Target, the IIA component of a cellobiose-specific phosphotransferase system from Anaerolineae: MEKTTHFNMVEIATNVIVFAGNARNLIMKALNAAYDEDFETAREYMDQAENELRAAHRTQTEVIQSEARGEKLEISLLMNHAQDTLMAAMTELNLAKQLVRMIQKFGGKQD

Starting nanobody, numbered sequentially along the chain: EVQLVESGGGLVQAGGSLRLSCVASGITISGDILAWYRQPPGNERDWVATIIGDLKGYADSVKGRFTVSRDNAKNTLYLQMNSLEPEDTATYYCWDSRSNIWGQGTLVTVSS

This is the structural model for those sequences.
């Protein structure tokens, strides 16, 4: 068994981008459900999106902690793109939560 | 309309080879991050390979046996799979970064 941590940086970056993309799709489904005033379904999609982003964040955090411990890691544009994608998806989640609250407060019955 | 369509799966004996194709329509995939994932029966979807321009990355379990490539003129992503093992049995999916879409998958079964 090797004593050093080995990161497949392409794998990590690809998975982060995928998890963030999954979360963005779920956020859109949640907003669509909220538009139809199905707030139970909207909440379920929003919870699923948050779970996807939590998984992505844990993966990214492991790499950051390895770098902070002084382990040699190559910084790449792919990893930068993965982090940017994750941050965008987290921002979308936070904004979407506020949009759902606004729909609940000001929305009306739709026929 | 944006679609990814995988093809080329099938039944093959251990040691054999298959070439998977993923044809994109409704979007031009040149410049995108493209990937292959696989979902073995009863398991979660796992990363296989990524291609970005000329950069290629592979899961340790397939390195040296699988090759990812693309033909931008045909708007197609490929996965050449050699020296197949029963553990490679899975549904294979392609993924495109810009559209965040998956294909429907193509089943690869490797018999011992």
């Amino acid at each position: 068994m090797e004593k050093t941590t080995h990161f497949n940086m392409v794998e990590i970056a690809t998975n982060v981008i995928v998890f963030a993309g999954n979360a963005r799709n779920l956020i859109m489904k949640a907003l669509n459900a909220a538009y139809d005033e199905d707030f139970e379904t909207a909440r379920e999609y929003m919870d699923q999106a948050e779970n996807e982003l939590r998984a992505a964040h844990r993966t990214q955090t492991e790499v950051i902690q390895s770098e902070a411990r002084g382990e040699k890691l190559e910084i790449s544009l792919l990893m930068n793109h993965a982090q940017d994608t994750l941050m965008a998806a987290m921002t979308e989640l936070n904004l979407a939560k506020q949009l759902v609250r606004m729909i609940q407060k000001f929305g009306g019955k739709q026929d | 309309e944006v679609q990814l369509v995988e093809s080329g799966g099938g039944l093959v004996q251990a040691g054999g080879s298959l070439r998977l194709s993923c044809v994109a329509s409704g979007i031009t995939i040149s410049g995108d991050i493209l990937a292959w994932y696989r979902q073995p029966p009863g398991n979660e979807r796992d990363w296989v390979a990524t291609i970005i321009g000329d950069l290629k990355g592979y899961a340790d379990s397939v390195k040296g046996r699988f090759t990812v490539s693309r033909d931008n003129a045909k708007n197609t992503l490929y996965l050449q799979m050699n020296s197949l093992e029963p553990e490679d049995t899975a549904t294979y999916y392609c993924w495109d970064s810009r559209s965040n879409i998956w294909g429907q998958g193509t089943l690869v079964t490797v018999s011992s």

The site was mostly helical. Nanobody framework residues Tyr37, Trp47 and Trp102, with Trp95 of CDR3, covered a strip formed by target Asn8, Val10, Glu11, Thr14, Ile17 and Val18. Nanobody Tyr37, Thr50 and the Tyr58 backbone hydrogen-bonded to target Asn15, Thr14 and Asn8, respectively. All structures and binding changes described here were computed rather than measured.

## Candidate 1

I52L+K56P+S97F+R98D altered CDR2 and CDR3. Of the original residues, only Ile52 had a steady contact, with target Leu78. The calculation disfavored the candidate. Leu52 reached target Glu74 as well as Leu78, and Phe97 lay against target Ile17 and His81, so the contacts did not explain the decline.

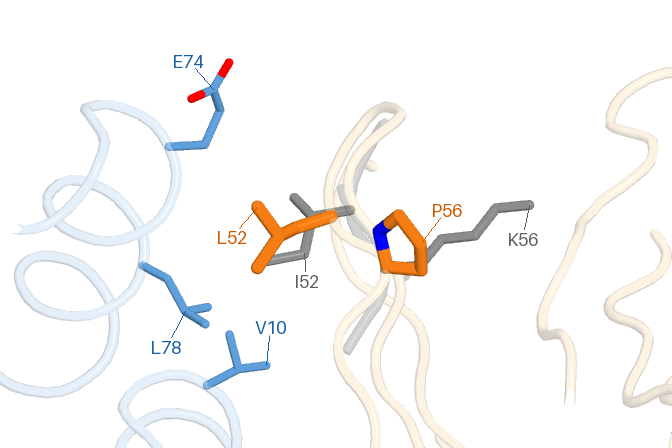
I52L and K56P near target Val10, Glu74 and Leu78, with old side chains gray, new ones orange and target residues blue. Throughout, dashed lines are the polar contacts of just the one model drawn; the text follows the consensus of the predictions, so the two can differ.

## Candidate 2

In A59R+S97D+N100H, Ala59 of CDR2 had grazed target Asn8, while in CDR3 Ser97 had lacked a partner and Asn100 had rested on target Gly21. This combination was favored and became the working design. Asp97 met target Ile17 and hydrogen-bonded to His81, whose imidazole can donate to a carboxylate. His100 stayed on target Gly21 and added a backbone hydrogen bond to Asn25. Together these polar contacts probably anchored CDR3.

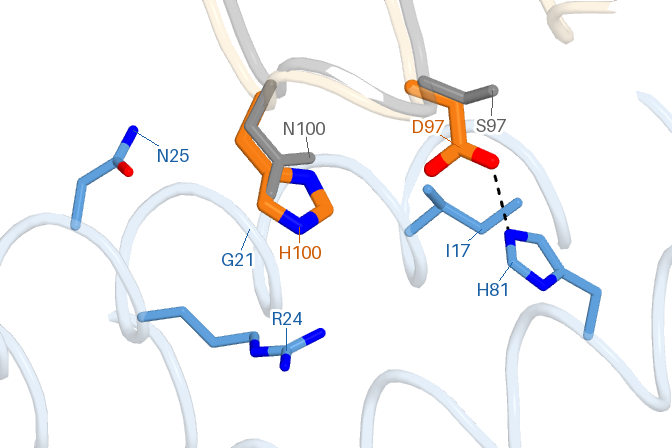
N100H and S97D with target Ile17, Gly21, Arg24, Asn25 and His81.

## Candidate 3

I33H+L55F+D97N replaced two neighbors of target His81, Ile33 of CDR1 and Asp97, along with Leu55 of CDR2, which brushed target Glu74. The result was disfavored. His33 shifted to target Thr14 and Ile17, and Phe55 found Val10, but Asn97 made no hydrogen bond to target His81. A neutral amide is a weaker acceptor than a carboxylate, which may have contributed.

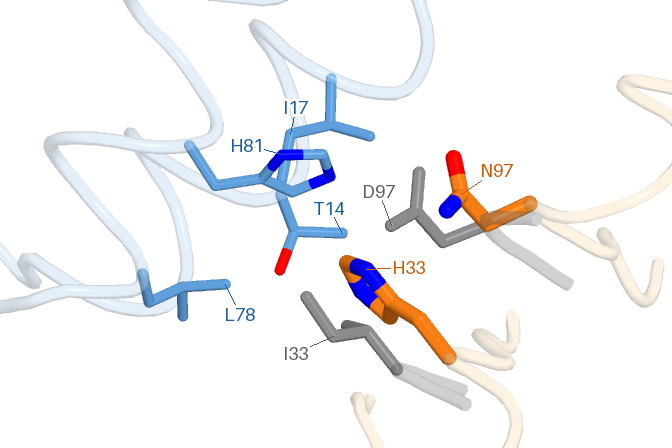
I33H and D97N with target Thr14, Ile17, Leu78 and His81.

## Candidate 4

I52M+W95F+D97W changed the residues facing target Leu78, the Ile17 and Val18 pair, and His81, respectively. The calculation strongly disfavored it and yielded no reliable binding arrangement. Shrinking the ring at position 95 while replacing a small hydrogen-bond acceptor with a bulky indole plausibly spoiled the fit of CDR3.

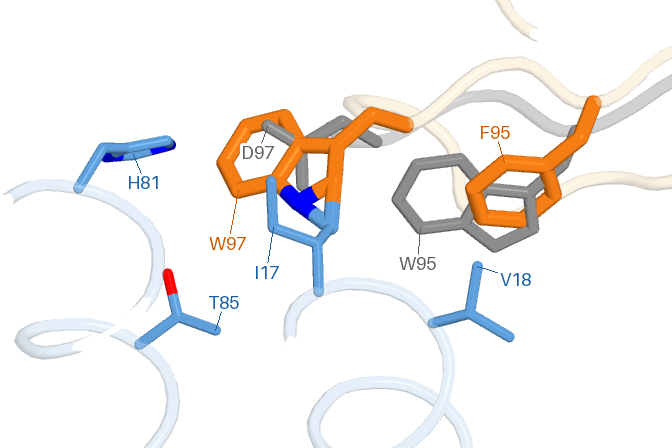
D97W and W95F with target Ile17, Val18, His81 and Thr85.

## Candidate 5

Before I33D+Y58F+W95L, Ile33 had contacted target His81, the Tyr58 backbone had bonded to target Asn8, and Trp95 had covered target Ile17 and Val18. The candidate was heavily disfavored, and its placement was uncertain. Phenylalanine retains the same backbone groups as tyrosine, so the likelier causes were the lost indole and a new charge near a hydrophobic surface.

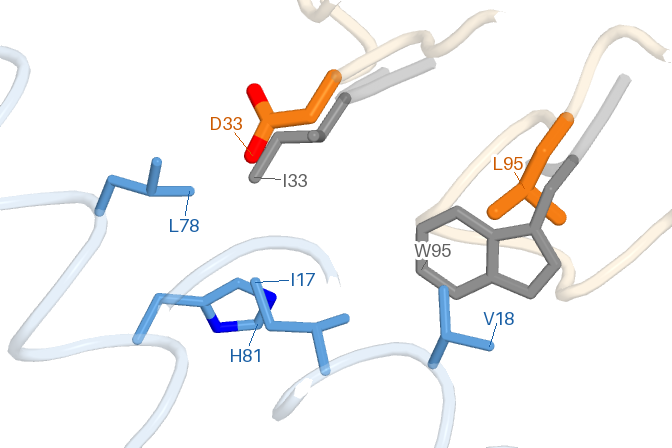
I33D and W95L with target Ile17, Val18, Leu78 and His81.

## Candidate 6

G57S+R59A+R98D+H100N restored two starting residues and changed two others. Gly57 and Arg59 had lightly touched target Val10 and Asn8, Arg98 had no partner, and His100 had engaged target Gly21 and Asn25. The calculation disfavored this set. Ser57 settled on target Val10 and Asn100 bonded to both Gly21 and Asn25, but nanobody Trp102 lost a hydrogen bond to target Asn22. The new bonds may not have compensated for that loss and the missing histidine ring.

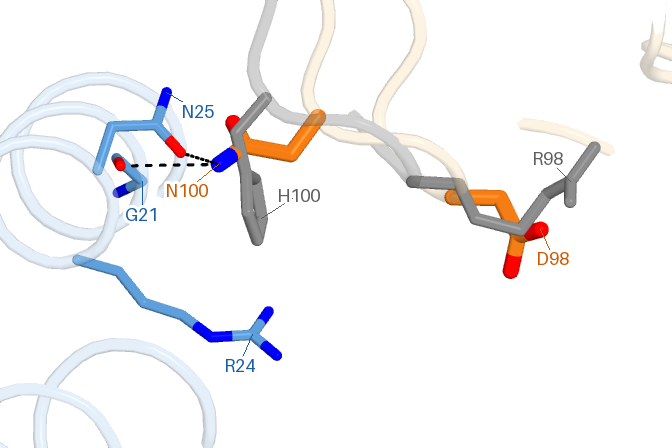
H100N and R98D with target Gly21, Arg24 and Asn25.

## Candidate 7

T50N+L55A+D97I removed the Thr50 side chain of CDR2, which lay on target Val10 and bonded to Thr14. It also replaced Leu55, near target Glu74, and Asp97, bonded to target His81. It was strongly disfavored, with no dependable model of the complex. Isoleucine cannot hydrogen-bond through its side chain, and altering a second polar anchor may have compounded the damage.

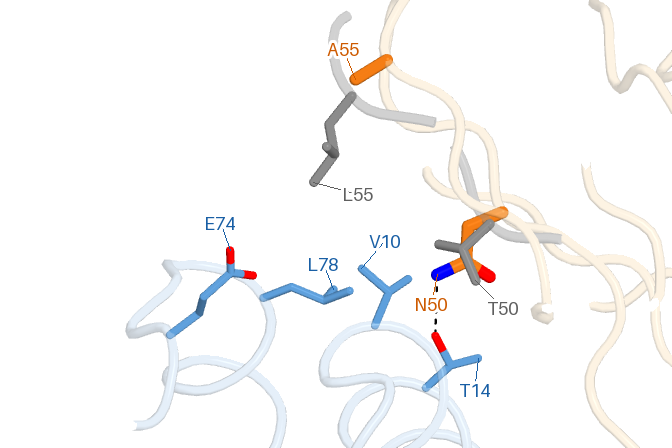
T50N and L55A with target Val10, Thr14, Glu74 and Leu78.

## Candidate 8

I33L+T50D+L55D exchanged residues that faced target His81, the Val10 and Thr14 pair, and Glu74, respectively. The calculation was essentially indifferent, and the working design was retained. However, the nanobody now occupied a different site. Leu33 and Asp50 lay against target Arg54 and His57, both new aspartates formed salt bridges with Arg54, and Asp55 bonded to target Asn51. Charge complementarity probably supported the move, so the tie did not show that the original site tolerated these mutations.

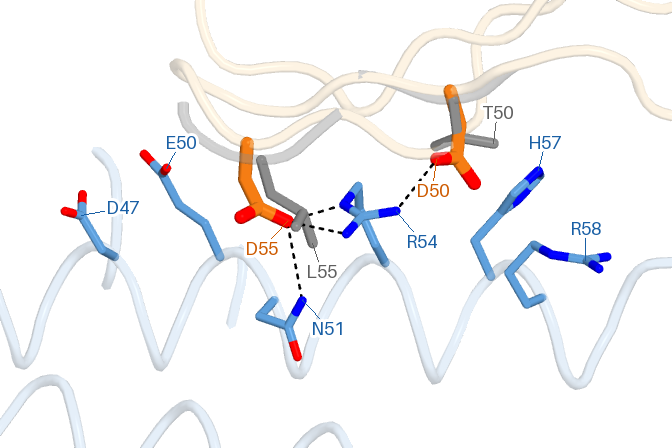
L55D and T50D near target Asp47, Glu50, Asn51, Arg54, His57 and Arg58, with the old binder laid onto the new pose.

## Candidate 9

T50Y+Y58R+W95F+D97L altered the hydrogen-bonding partners of target Thr14, Asn8 and His81, together with the tryptophan over target Ile17 and Val18. It was disfavored by a wide margin and could not be placed with confidence. Tyrosine may have been too large for position 50, but too many central contacts were disturbed to assign a cause.

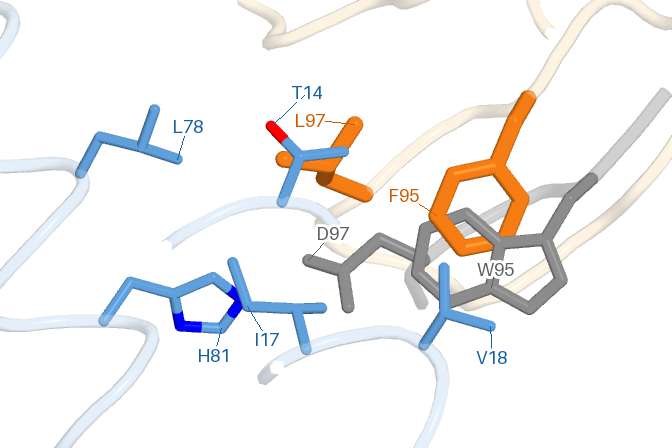
D97L and W95F with target Thr14, Ile17, Val18, Leu78 and His81.

## Candidate 10

I52T+G53R+L55E was confined to CDR2, where Ile52 rested on target Leu78, Gly53 had no partner and Leu55 skimmed target Glu74. The calculation favored it, making it the working design. Thr52 only grazed target Leu78, Arg53 made no steady contact, and Glu55 sat against the like-charged target Glu74. These contacts did not account for the gain, although a more polar loop may have suited this edge of the site.

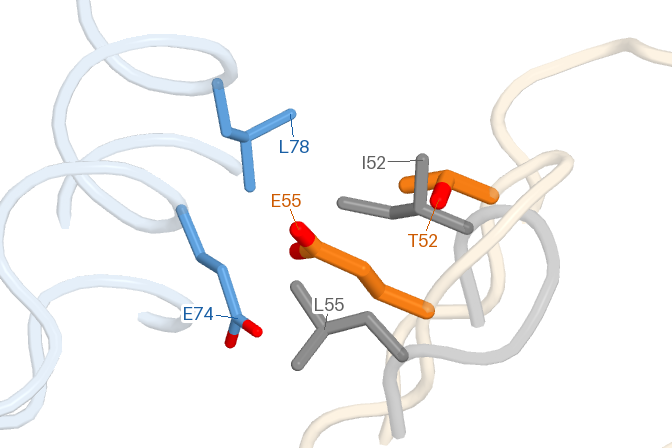
L55E and I52T with target Glu74 and Leu78.

## Candidate 11

I33S+T50S+G57Q+S99R spanned all three CDRs. Ile33 had lain against target Leu78 and His81, Thr50 had engaged target Val10 and Thr14, and Gly57 and Ser99 had brushed target Val10 and Asn25. The candidate was strongly disfavored, and no reliable arrangement emerged. Serine kept the hydroxyl at position 50 but lacked the methyl group that may orient it, while glutamine could have crowded position 57.

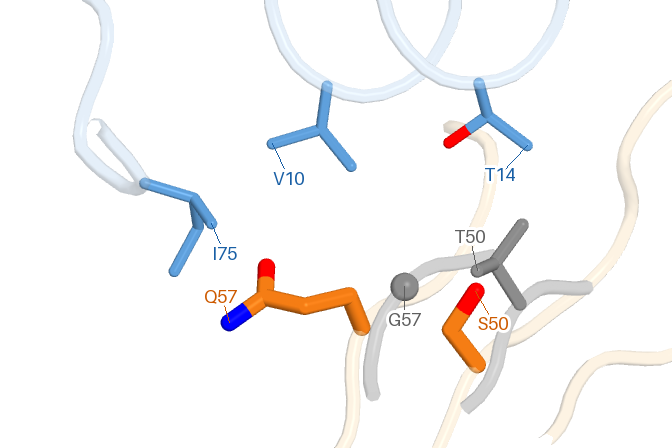
T50S and G57Q with target Val10, Thr14 and Ile75.

## Candidate 12

T52I+R59A+R98D+H100N reversed three accepted mutations and replaced the unpartnered Arg98. Thr52 and Arg59 had marginal contacts with target Leu78 and Asn8, whereas His100 touched target Gly21 and Arg24 and bonded to Asn25. This candidate was disfavored. Ile52 reached target Glu74 and Leu78, but Asn100 kept only Gly21. Nanobody Ile33 and Asp97 also lost their packing against target His81 and Ile17, suggesting a looser fit around CDR3.

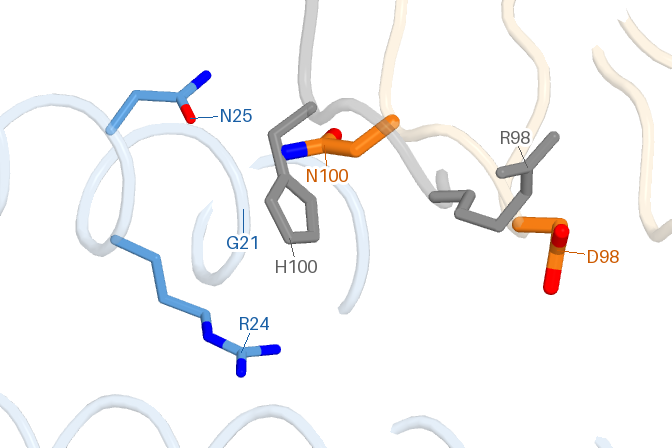
H100N and R98D with target Gly21, Arg24 and Asn25.

## Candidate 13

A35S+T50N+Y58R+D97N changed Ala35, which grazed target Thr14, and the residues bonded to target Thr14, Asn8 and His81. The calculation strongly disfavored the combination. Asn50 and the Arg58 backbone preserved their hydrogen bonds, but position 50 no longer packed against target Val10, and Asn97 retained only faint contact with target Ile17 and His81. Those losses were the most likely explanation.

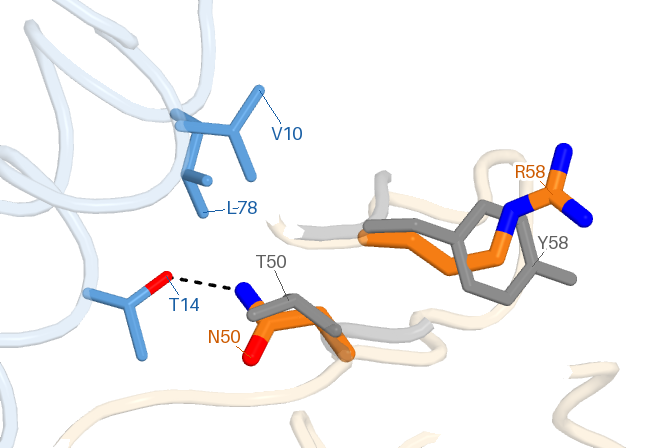
T50N and Y58R with target Val10, Thr14 and Leu78.

## Candidate 14

I33S+L34A+A35P+R98D mainly affected CDR1. Ile33 had contacted target Leu78 and His81, Ala35 had grazed target Thr14, and Leu34 and Arg98 had no partners. The candidate was favored and carried forward as the working design.

Pro35 packed against target Thr14, while Ser33 made only light contacts. Nanobody Asp32 now reached target His81, and Trp95 gained target Gly21 and a hydrogen bond to Asn22, although Asp97 left Ile17. Smaller side chains and a rigid proline may have let the nanobody seat more closely. I33S and R98D had both appeared in disfavored candidates, illustrating why a mutation cannot be judged from one combination.

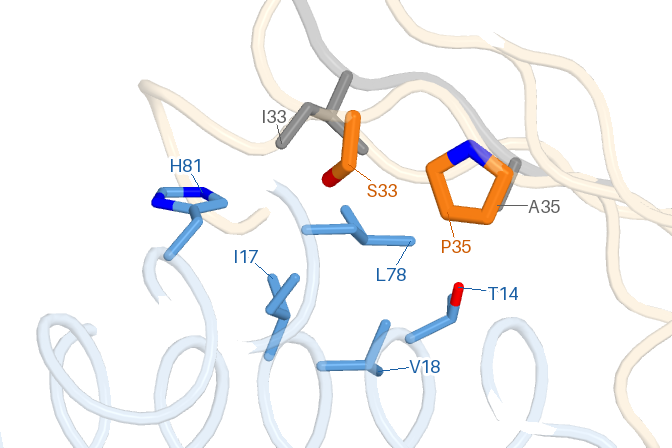
I33S and A35P with target Thr14, Ile17, Val18, Leu78 and His81.

## Candidate 15

T50N+E55G+D97I replaced the partners of target Thr14 and His81, plus Glu55, which skimmed target Val10, Ser76 and Leu78. It proved strongly disfavored. Asn50 still bonded to target Thr14, and Gly55 had no steady contact. Ile97 packed against target Ile17 and His81 without a hydrogen bond, and nanobody Asp32 lost His81. Hydrophobic contact apparently could not substitute for the carboxylates at this histidine.

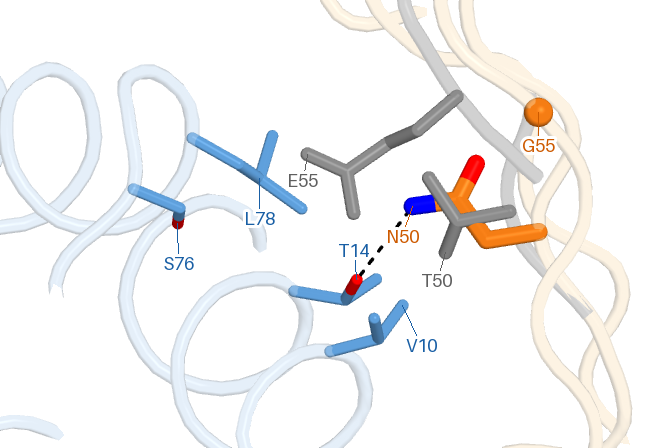
T50N and E55G with target Val10, Thr14, Ser76 and Leu78.

## Candidate 16

In S33T+W95F+S99K, Ser33 had brushed target Ile17, Leu78 and His81, and Ser99 target Asn25. Trp95 had spanned target Ile17, Val18 and Gly21 and bonded to Asn22. The calculation heavily disfavored the change. Phe95 kept only target Val18, and Asp32 lost target His81, although Thr33 met target Leu78 and the His100 backbone bonded to target Asn25. Phenylalanine lacks both the breadth and the NH donor of an indole, probably explaining much of the decline.

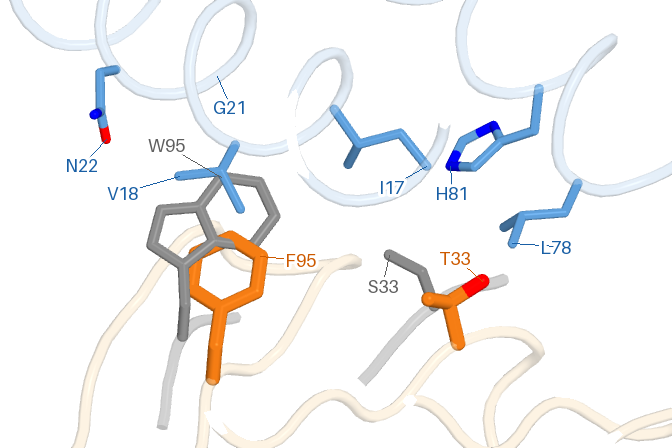
W95F and S33T with target Ile17, Val18, Gly21, Asn22, Leu78 and His81.

## Candidate 17

S33P+Y58A+D97K changed the lightly contacting Ser33 and the residues bonded to target Asn8 and His81. It was disfavored. Pro33 packed against target Ile17 and Leu78, and Ala58 kept the backbone bond, which did not require tyrosine. Lys97, however, only grazed target His81, and nanobody Asp32 lost that contact. The charge reversal probably left the histidine without a suitable partner.

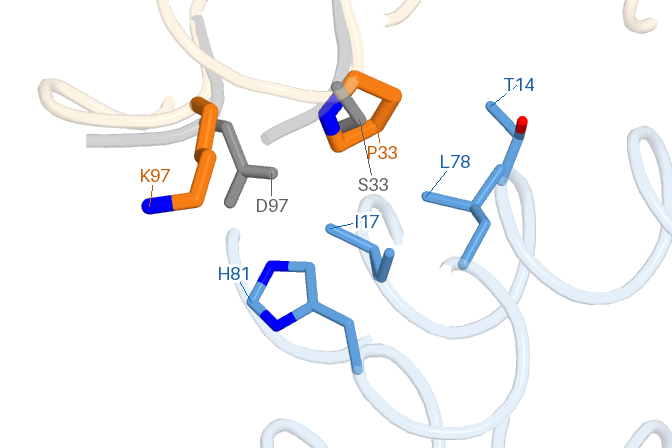
S33P and D97K with target Thr14, Ile17, Leu78 and His81.

## Candidate 18

Before D32S+T52I+G57A+H100N, Asp32 had contacted target His81, Thr52 target Leu78, and His100 target Gly21 and Arg24, while Gly57 had grazed target Val10. The mutations were strongly disfavored. Ile52 kept target Leu78 and Ala57 packed against Val10, but Ser32 had no partner. Asn100 lost target Arg24 while gaining a backbone bond to Asn25, and Trp95 lost target Gly21 and Asn22. The close seating of CDR1 and CDR3 appeared to have been undone.

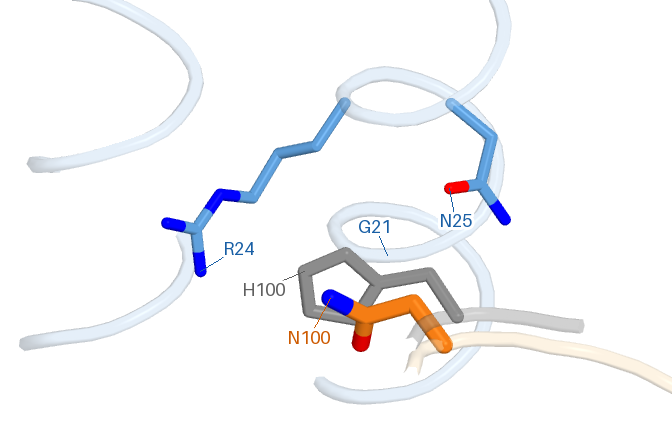
H100N with target Gly21, Arg24 and Asn25.

## Candidate 19

P35G+G57S+Y58P altered the residues against target Thr14, near Val10 and bonded to Asn8, respectively. The calculation disfavored it by a large margin. Ser57 met target Val10, but Gly35 and Pro58 made no steady contacts. Nanobody Asp32 lost target His81, Trp95 lost target Gly21 and Asn22, and nanobody Asp46 approached the like-charged target Glu11. Proline lacks a backbone NH and glycine adds flexibility, so both may have unsettled the binding face.

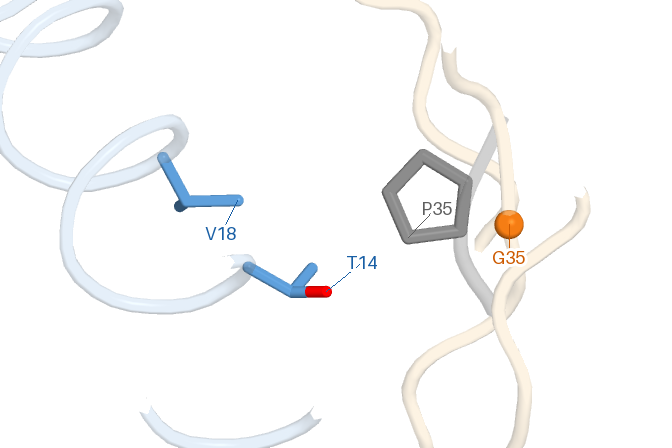
P35G with target Thr14 and Val18.

## The final design

Candidate 14 was the best overall, combining its own mutations with those of candidates 2 and 10. It was strongly favored over the starting nanobody, and its interface was predicted with confidence.

Final sequence: EVQLVESGGGLVQAGGSLRLSCVASGITISGDSAPWYRQPPGNERDWVATITRDEKGYRDSVKGRFTVSRDNAKNTLYLQMNSLEPEDTATYYCWDDDSHIWGQGTLVTVSS

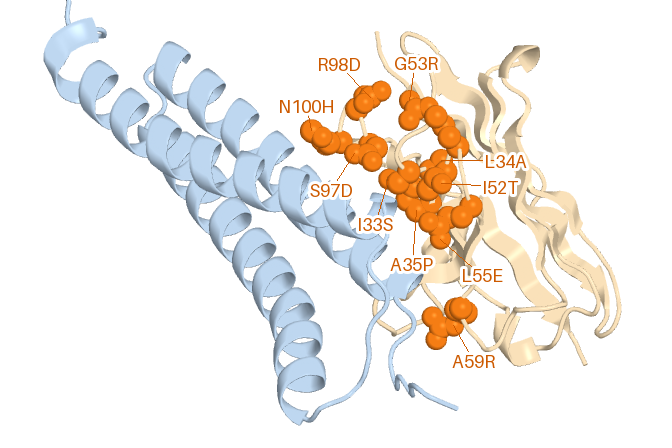
The final complex, with the target pale blue, the binder pale orange and side chains that differ from the start as orange spheres.

Against this target, the predictions favored an aromatic core bordered by polar anchors. Nanobody Tyr37, Trp47 and Trp102, which were never varied, covered the strip from target Asn8 to Val18. Trp95 supplied a broad ring over target Ile17 and Val18 and a hydrogen bond to Asn22. Around this core, the preferred residues were aspartates at positions 32 and 97 for target His81, histidine at 100 for target Gly21 and Arg24, and Thr50 and Pro35 for target Thr14. Position 58 needed a backbone able to bond to target Asn8, while small polar residues at 33 and 52 sufficed near target Leu78.

The predictions argued against shrinking Trp95, replacing Asp97 with neutral, hydrophobic or positive residues, substituting Thr50, enlarging Gly57, or placing proline at 58. Because mutations were always tested in groups, these preferences were inferred from combinations, and extra packing alone did not ensure better predicted binding.